# Fitting a helical minibinder to a DUF192 surface

A protein surface that mixes greasy side chains, arginines and glycine-containing loops poses an awkward chemical problem. Covering the nonpolar groups is favorable, but any charge or backbone amide buried along with them loses its water and needs a new partner. Here that surface belonged to a DUF192 domain-containing protein from Bacillota, possibly one domain of a longer chain, and the binder had 63 residues in three helices.

Target sequence: MKTVEIKKNGESIAKVWHARGYFARLRGLLGRSLQEDGGMLLTPCNAIHTVGMGYPIDALYLDKEGRVLRVDDAIAPGKVMPLQRGAKHVLELPEGSAKRRGIAAGDVLEVIR

Starting binder sequence: SEEEFIEAVAEALFILENRGSEIEQARLLMIVVTILRKAGYSDSEIQEFLDRLEEKFDEKLEQ

Predicted structure:
Amino acid sequence: MKTVEIKKNGESIAKVWHARGYFARLRGLLGRSLQEDGGMLLTPCNAIHTVGMGYPIDALYLDKEGRVLRVDDAIAPGKVMPLQRGAKHVLELPEGSAKRRGIAAGDVLEVIR
Amino acid sequence: SEEEFIEAVAEALFILENRGSEIEQARLLMIVVTILRKAGYSDSEIQEFLDRLEEKFDEKLEQ
């Protein structure tokens, strides 16, 4: 599975797996461990769950231009989150990443292939 | 055997794929992980199982 770099204002914030295949998106982070600068970008995706996860995560819901529509901070394992209207991607990051990096709704993230 | 179990799960996911039901596939994966945990699989063993499952499922899509 390929990785992509995520930037905010030209600064690299993560290098994440890019889940584009059906099974990769279906599985998500299930059975995977995250590094501090890692994560997963799911495309297409507008909703996620954390059932079967062993650790909390942040979820960033992005439109087709990479604009953050919603941030779900520190989602506990075993949750089903509401879909986000307009989202074309979901970026899953380690717990607390959004706060540490100052990422909020309205920010535009760049996906570097 | 474990390989036969992986093959059976991959076949079930493939049947569900042909029905277009992503929700049912997600539920099947959750059930499988639950079974493996109750059978005493460690997190790393579950990760290996799911990696092998993905390979088997991808092979079925290519056929």

Every structure and outcome here was computed, and none of these binders was made or tested. Each step applied one or more substitutions to the baseline, the best design up to that point, and was compared with it. Substitutions always refer to the binder. The first baseline was the starting sequence, which the model could not place reliably on the target.

## Along the binder's helices

Step 1 combined L13R, E17T and E54Y, and was predicted to impair binding. Neither version settled into a trustworthy position, so there were no contacts to explain the difference.

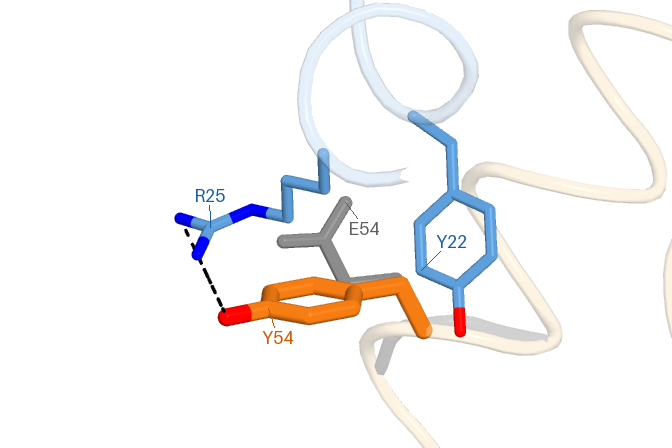
E54Y near target Y22 and R25, with the old binder laid onto the new pose; in the close-ups, old side chains are gray, new ones orange and target residues blue. Only one of the repeated predictions is pictured each time, with dashes for its possible hydrogen bonds; the description keeps to bonds found in a majority of the models.

In step 2, L50V and E54A gave a design that was inferior by the score. Both shortened side chains on helix 3, but with the placement still uncertain, no lost interaction could be identified.

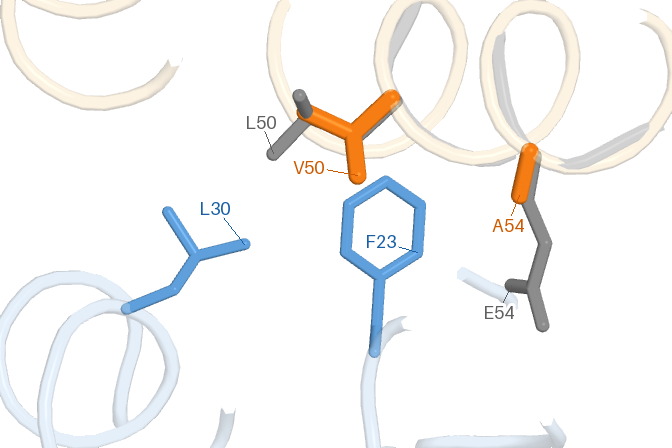
E54A and L50V near target F23 and L30, with the old binder laid onto the new pose.

L29Q, alone in step 3, was expected to hurt. It put a polar amide in place of a hydrocarbon on helix 2, which hinted that the position preferred a nonpolar group, although there was again no reliable complex to inspect.

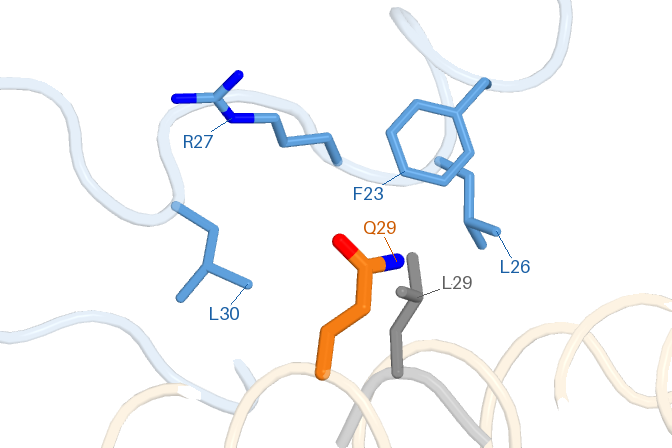
L29Q with target F23, L26, R27 and L30.

Step 4 made the single substitution Q47G, and the modelled interaction got much stronger. The binder now had a credible pose, with G47 of helix 3 just grazing the target's R27 and G31. Glycine usually destabilizes a helix and has no side chain to offer, so the likely benefit was room: removing the glutamine may have let the helix approach the target's G31 loop. This became the baseline.

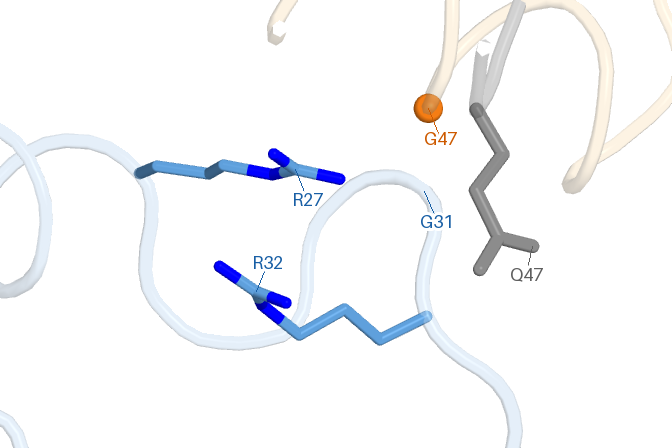
Q47G with target R27, G31 and R32.

Step 5 introduced M30G and E45H, which together were predicted to improve binding greatly. M30, on helix 2, had rested against the target's H49 and V51, whereas the glycine only brushed target L30, V51 and G52. Meanwhile the binder's L29 gained packing against target F23 and R27. I inferred that the methionine had propped the surfaces apart. Position 45 had no lasting target contact in either form, which made M30G the likelier cause, though the two were not separated. Both were carried forward.

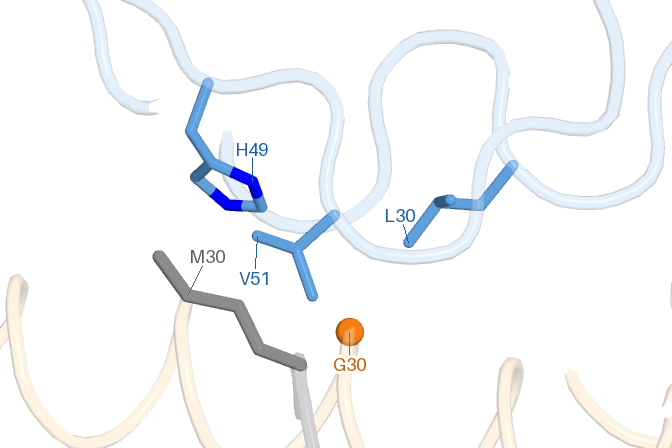
M30G with target L30, H49 and V51.

L53I and F57Y, in step 6, left predicted binding about where it was. On helix 3, isoleucine covered the target's F23 as leucine had, and tyrosine skimmed target Y22 and F23 as phenylalanine had. The binder's L29 lost its contact with target R27 at no evident cost, and the baseline stood.

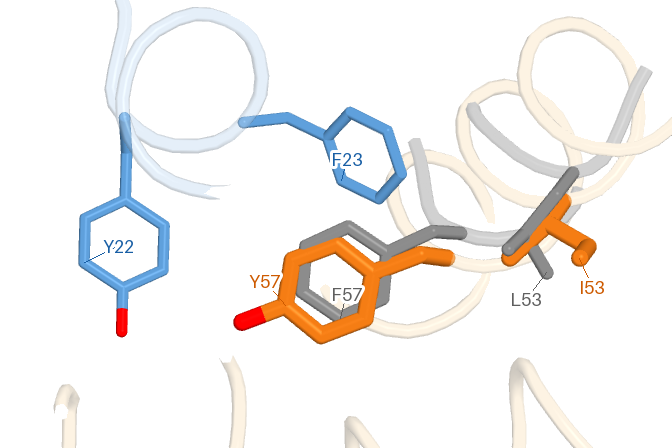
F57Y and L53I with target Y22 and F23.

Step 7 tried D43E, with essentially no change in the modelled interaction. The aspartate on helix 3 had lightly touched target G31 and S33, and the longer glutamate added only a similar touch on R32. Elsewhere, binder E17 gained a hydrogen bond to target Y22 and binder E22 met target L26, without a net benefit. The substitution was not kept at this step.

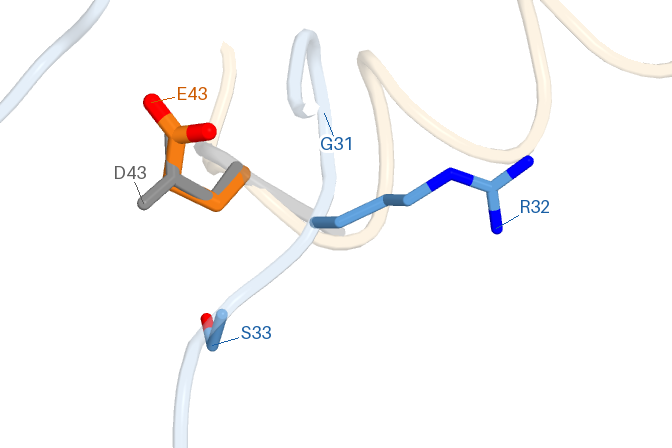
D43E with target G31, R32 and S33.

## Helix 2 and the target's H49 loop

With Q25I and R27L, step 8 was predicted to bind more tightly. The binder's R27 had made no persistent target contact, but leucine there lay against target H49, V51 and V80, a largely nonpolar patch that suits a hydrocarbon better than a charge. Binder I23 also settled onto target I48 and H49. At position 25, isoleucine kept the packing on target L26 but gave up the glutamine's hydrogen bond and packing with Y22, which binder E17 now contacted. Added nonpolar burial plausibly outweighed the losses, which included binder L29's contact with target F23. The pair entered the baseline.

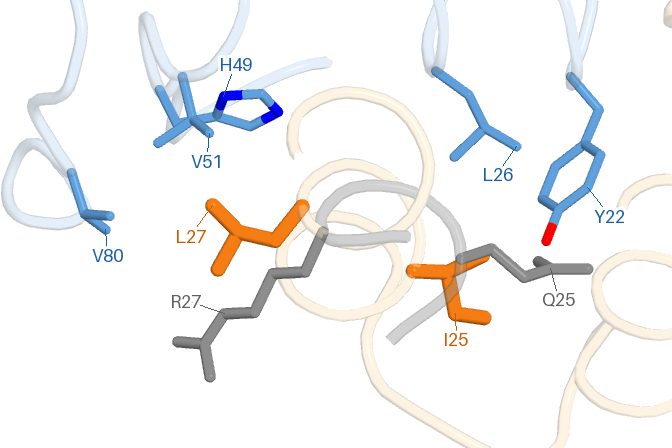
Q25I and R27L with target Y22, L26, H49, V51 and V80.

Step 9 brought L13Y, I23Y and D51E, and the modelled interaction got much weaker. Taken alone, binder Y23 looked attractive: it extended the isoleucine's packing to target A47 and V80 and hydrogen-bonded to the backbone of I48 and M81. However, E51 on helix 3 failed to keep the salt bridge that D51 had made with target R27, and the faint contact of binder position 13 shifted from target F23 to L26. The broken ion pair was a reasonable suspect, though blame could not be assigned. More contacts at one position had not made a better design.

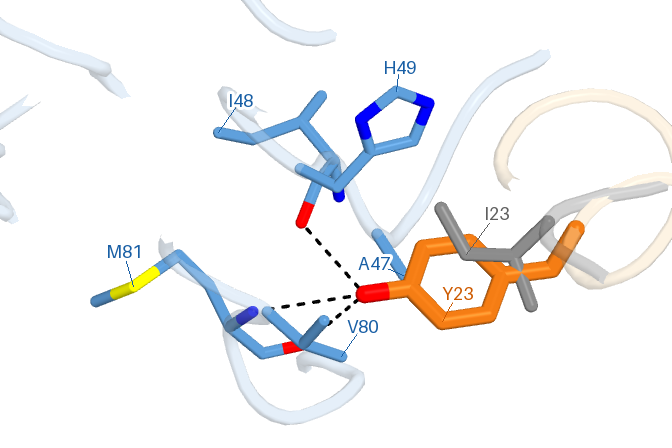
I23Y with target A47, I48, H49, V80 and M81.

L27M and G30K, in step 10, were expected to hurt severely. The model could no longer position the binder with confidence, so the leucine's packing on target H49, V51 and V80 had no counterpart to examine. Binder G30 had sat close to target L30, H49, V51 and G52, where a long, charged lysine would probably be crowded and poorly solvated. The methionine might also have contributed.

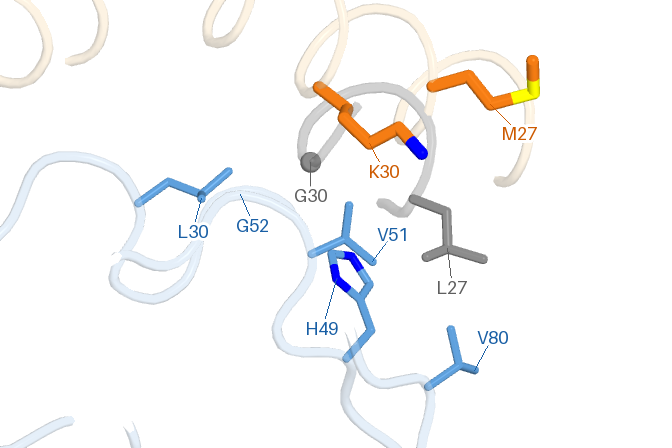
G30K and L27M with target L30, H49, V51, G52 and V80.

Step 11 joined I23M, D43E and L53V, and proved superior by the score. The flexible methionine kept the isoleucine's contacts with target I48 and H49 and reached A47 as well. Where the aspartate had hardly met target G31, E43 now packed against it and hydrogen-bonded to the backbone of G31 and R32, as a carboxylate can with exposed amide NH groups. Binder V53 still covered target F23 and L13 joined it there, while L29 lost its packing on target L30. D43E alone had been neutral in step 7, so any benefit from it apparently depended on the surrounding substitutions. All three were carried forward.

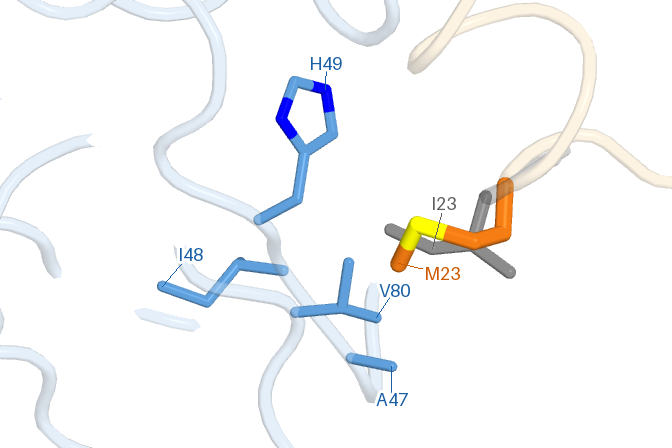
I23M with target A47, I48, H49 and V80.

## The target's glycine loops and aromatic pair

In step 12, L13N and T34L were predicted to impair binding sharply. T34, on helix 2, had hydrogen-bonded to the backbone of target G52; leucine packed on V51 and G52 but had no hydroxyl to make that bond. Binder E43 also lost its hold on target G31 and R32, and a new salt bridge from binder E54 to target R27 did not compensate. N13 still contacted target F23, though an amide is a poorer partner for that ring than leucine is.

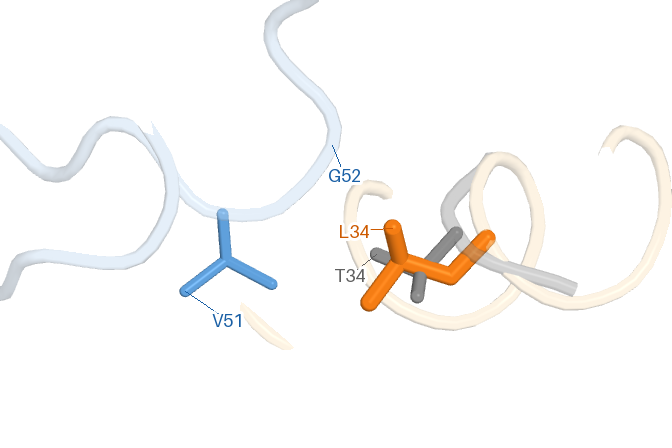
T34L with target V51 and G52.

Step 13 paired E17Y with T34L and was predicted to bind more weakly. Tyrosine in the binder's loop leaned on target Y22, as glutamate had. L34 again exchanged the hydrogen bond to target G52 for simple packing, while binder M23 lost target I48 and H49, and L27 lost V80. The recurrence suggested that the threonine helped to seat helix 2.

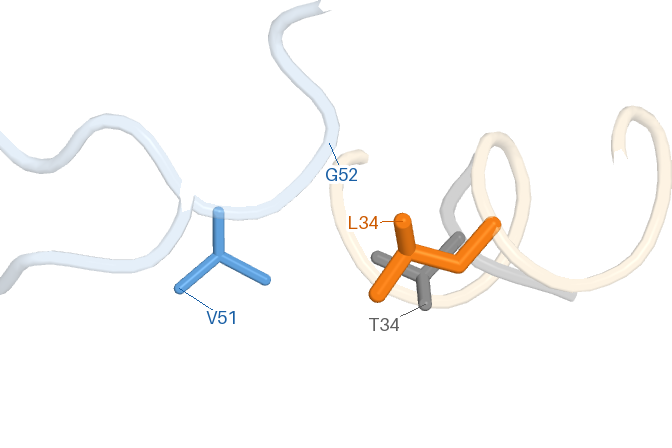
T34L with target V51 and G52.

L13N, E17Y and V33A made up step 14, and the modelled interaction got weaker. Binder N13 only grazed target Y22 and F23, where leucine had packed on F23, and Y17 stayed on Y22. On helix 2, alanine kept the valine's contact with target G52 but no longer reached L30. Binder M23 again slipped off target I48 and H49. Thinner nonpolar coverage in several places could have accounted for the decline.

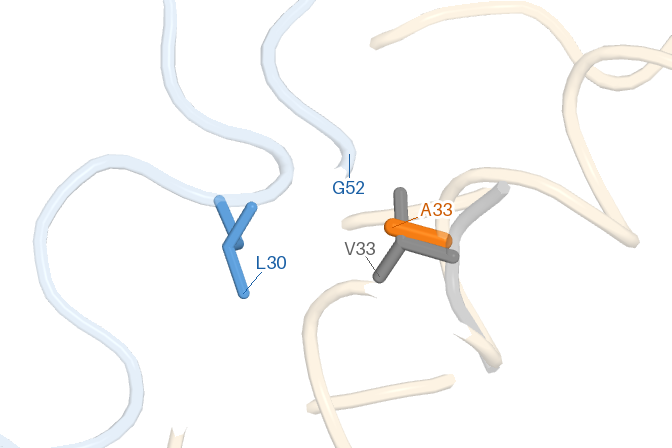
V33A with target L30 and G52.

Step 15, with I25E, T34L and E43D, was expected to hurt. Binder E25 restored a hydrogen bond to target Y22 and kept packing on L26, but L34 lacked the bond to target G52, and the shorter D43 made neither bond to G31 and R32. The binder had thus surrendered its hydrogen bonds from these two positions to the target's backbone, and one new side-chain bond was apparently poor compensation.

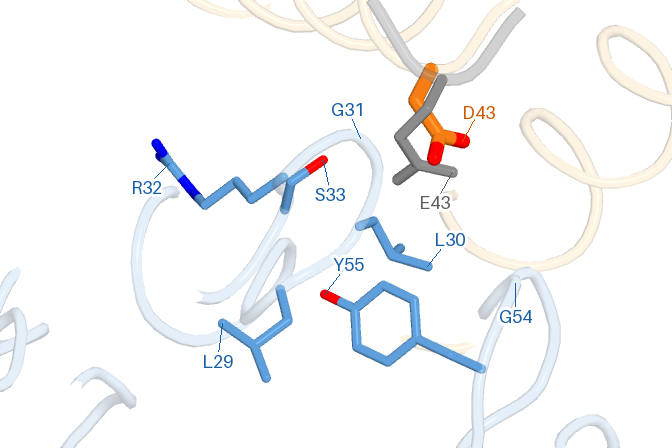
E43D with target L29, L30, G31, R32, S33, G54 and Y55.

S1G, E17Y and E62A in step 16 made no appreciable difference to predicted binding, and the baseline stayed. Positions 1 and 62, at the binder's ends, had no steady contact with the target, and Y17 preserved the packing on target Y22. Binder L13 and M23 lost contacts while E22, I25 and E43 gained others. E17Y therefore looked tolerable, and the loss of M23 packing seen in steps 13 and 14 was probably not enough to explain those outcomes.

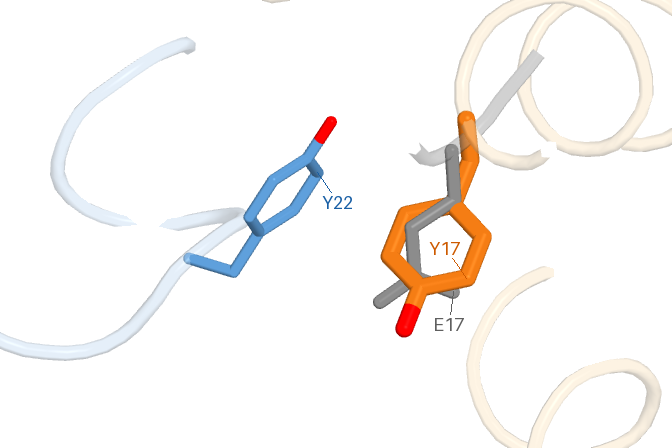
E17Y with target Y22.

Step 17 tested I6V and V33A, and came out level with the baseline by the score. Binder position 6, on helix 1, did not engage the target. A33 again kept target G52 and gave up L30, and binder E43 lost its bond to target R32. The valine's extra bulk seemed dispensable, but with no gain, neither substitution was retained.

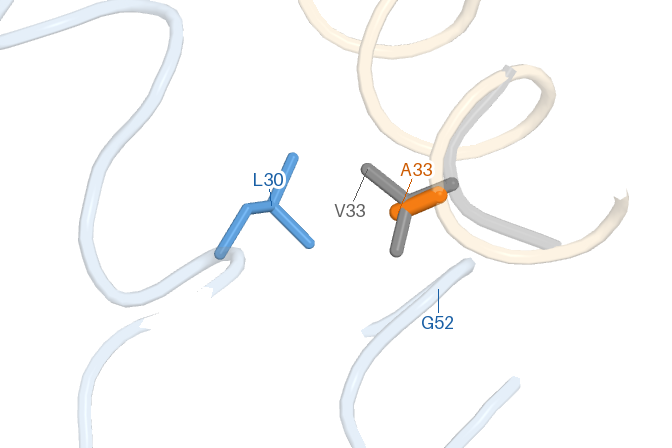
V33A with target L30 and G52.

With L13N and E17Y, step 18 was predicted to bind far more weakly. The asparagine retained only a glancing contact with target F23, while Y17 remained on target Y22. Since E17Y had been tolerated in step 16, L13N was the likelier culprit, perhaps through the packing of the binder's own helices as well as the interface. The contacts did not explain why this pair fared worse than step 14, which also carried V33A.

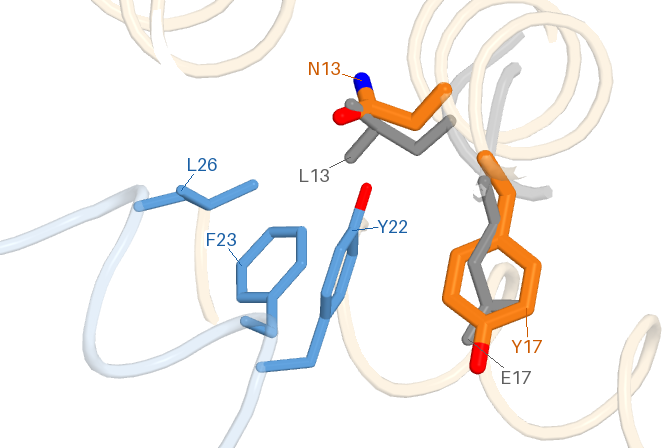
E17Y and L13N with target Y22, F23 and L26.

Step 19 combined G30E, E43D and H45E, and was far inferior by the score. No dependable pose survived. Binder H45 had made no stable target contact, but E43 had gripped the target's G31 loop and G30 had lain close to its H49 to G52 stretch. As in step 10, a charged side chain at position 30 accompanied the loss of the pose, which suggested a lack of room, although that substitution was never made alone.

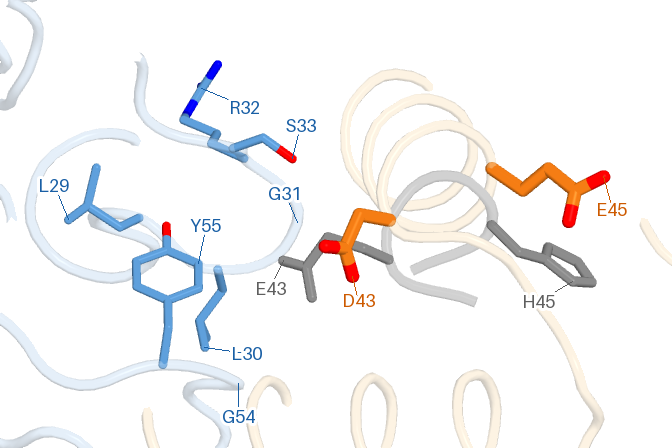
E43D and H45E with target L29, L30, G31, R32, S33, G54 and Y55.

## The interface as a whole

The best design came from step 11 and carried I23M, Q25I, R27L, M30G, D43E, E45H, Q47G and L53V. It had a confidently modelled interface and was predicted to bind far more tightly than the starting design.

Final binder sequence: SEEEFIEAVAEALFILENRGSEMEIALLLGIVVTILRKAGYSESHIGEFLDRVEEKFDEKLEQ

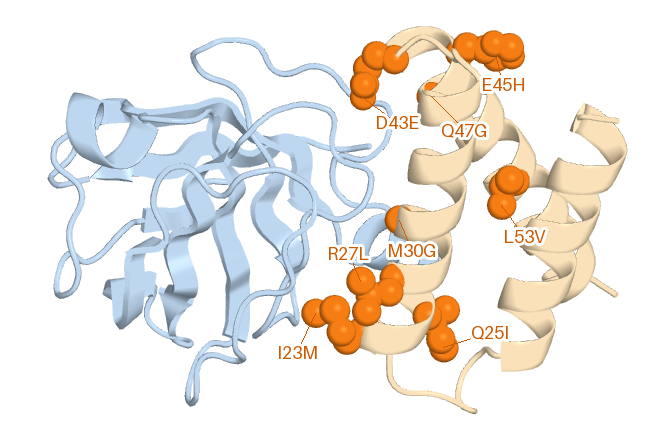
The whole final complex, with the target pale blue, the binder pale orange and the side chains that differ from the start as orange spheres.

The predictions favored, first, room for close approach, with glycine at binder positions 47 and 30. Only Q47G was isolated, but methionine, lysine and glutamate at position 30 all belonged to poorer designs.

Around those glycines, they favored nonpolar side chains. Binder L13, I25, L29, L50, V53 and F57 covered the target's Y22 to L30 stretch, while M23 and L27 covered its A47 to V51 stretch and V80. There was some latitude at binder positions 17, 33, 53 and 57.

The favored polar groups had specific partners: binder T34 and R37 bonded to the backbone of target G52, the backbone of A26 to H49, and E43 to the backbone of G31 and R32. Binder D51 and E22 formed salt bridges with target R27 and R25, respectively. On this evidence, mostly from combined substitutions, the predictions argued against bulk or charge at binder position 30, polar replacements for L13 or L29, leucine in place of T34, and altering the length of E43 or D51 once their bonds had formed.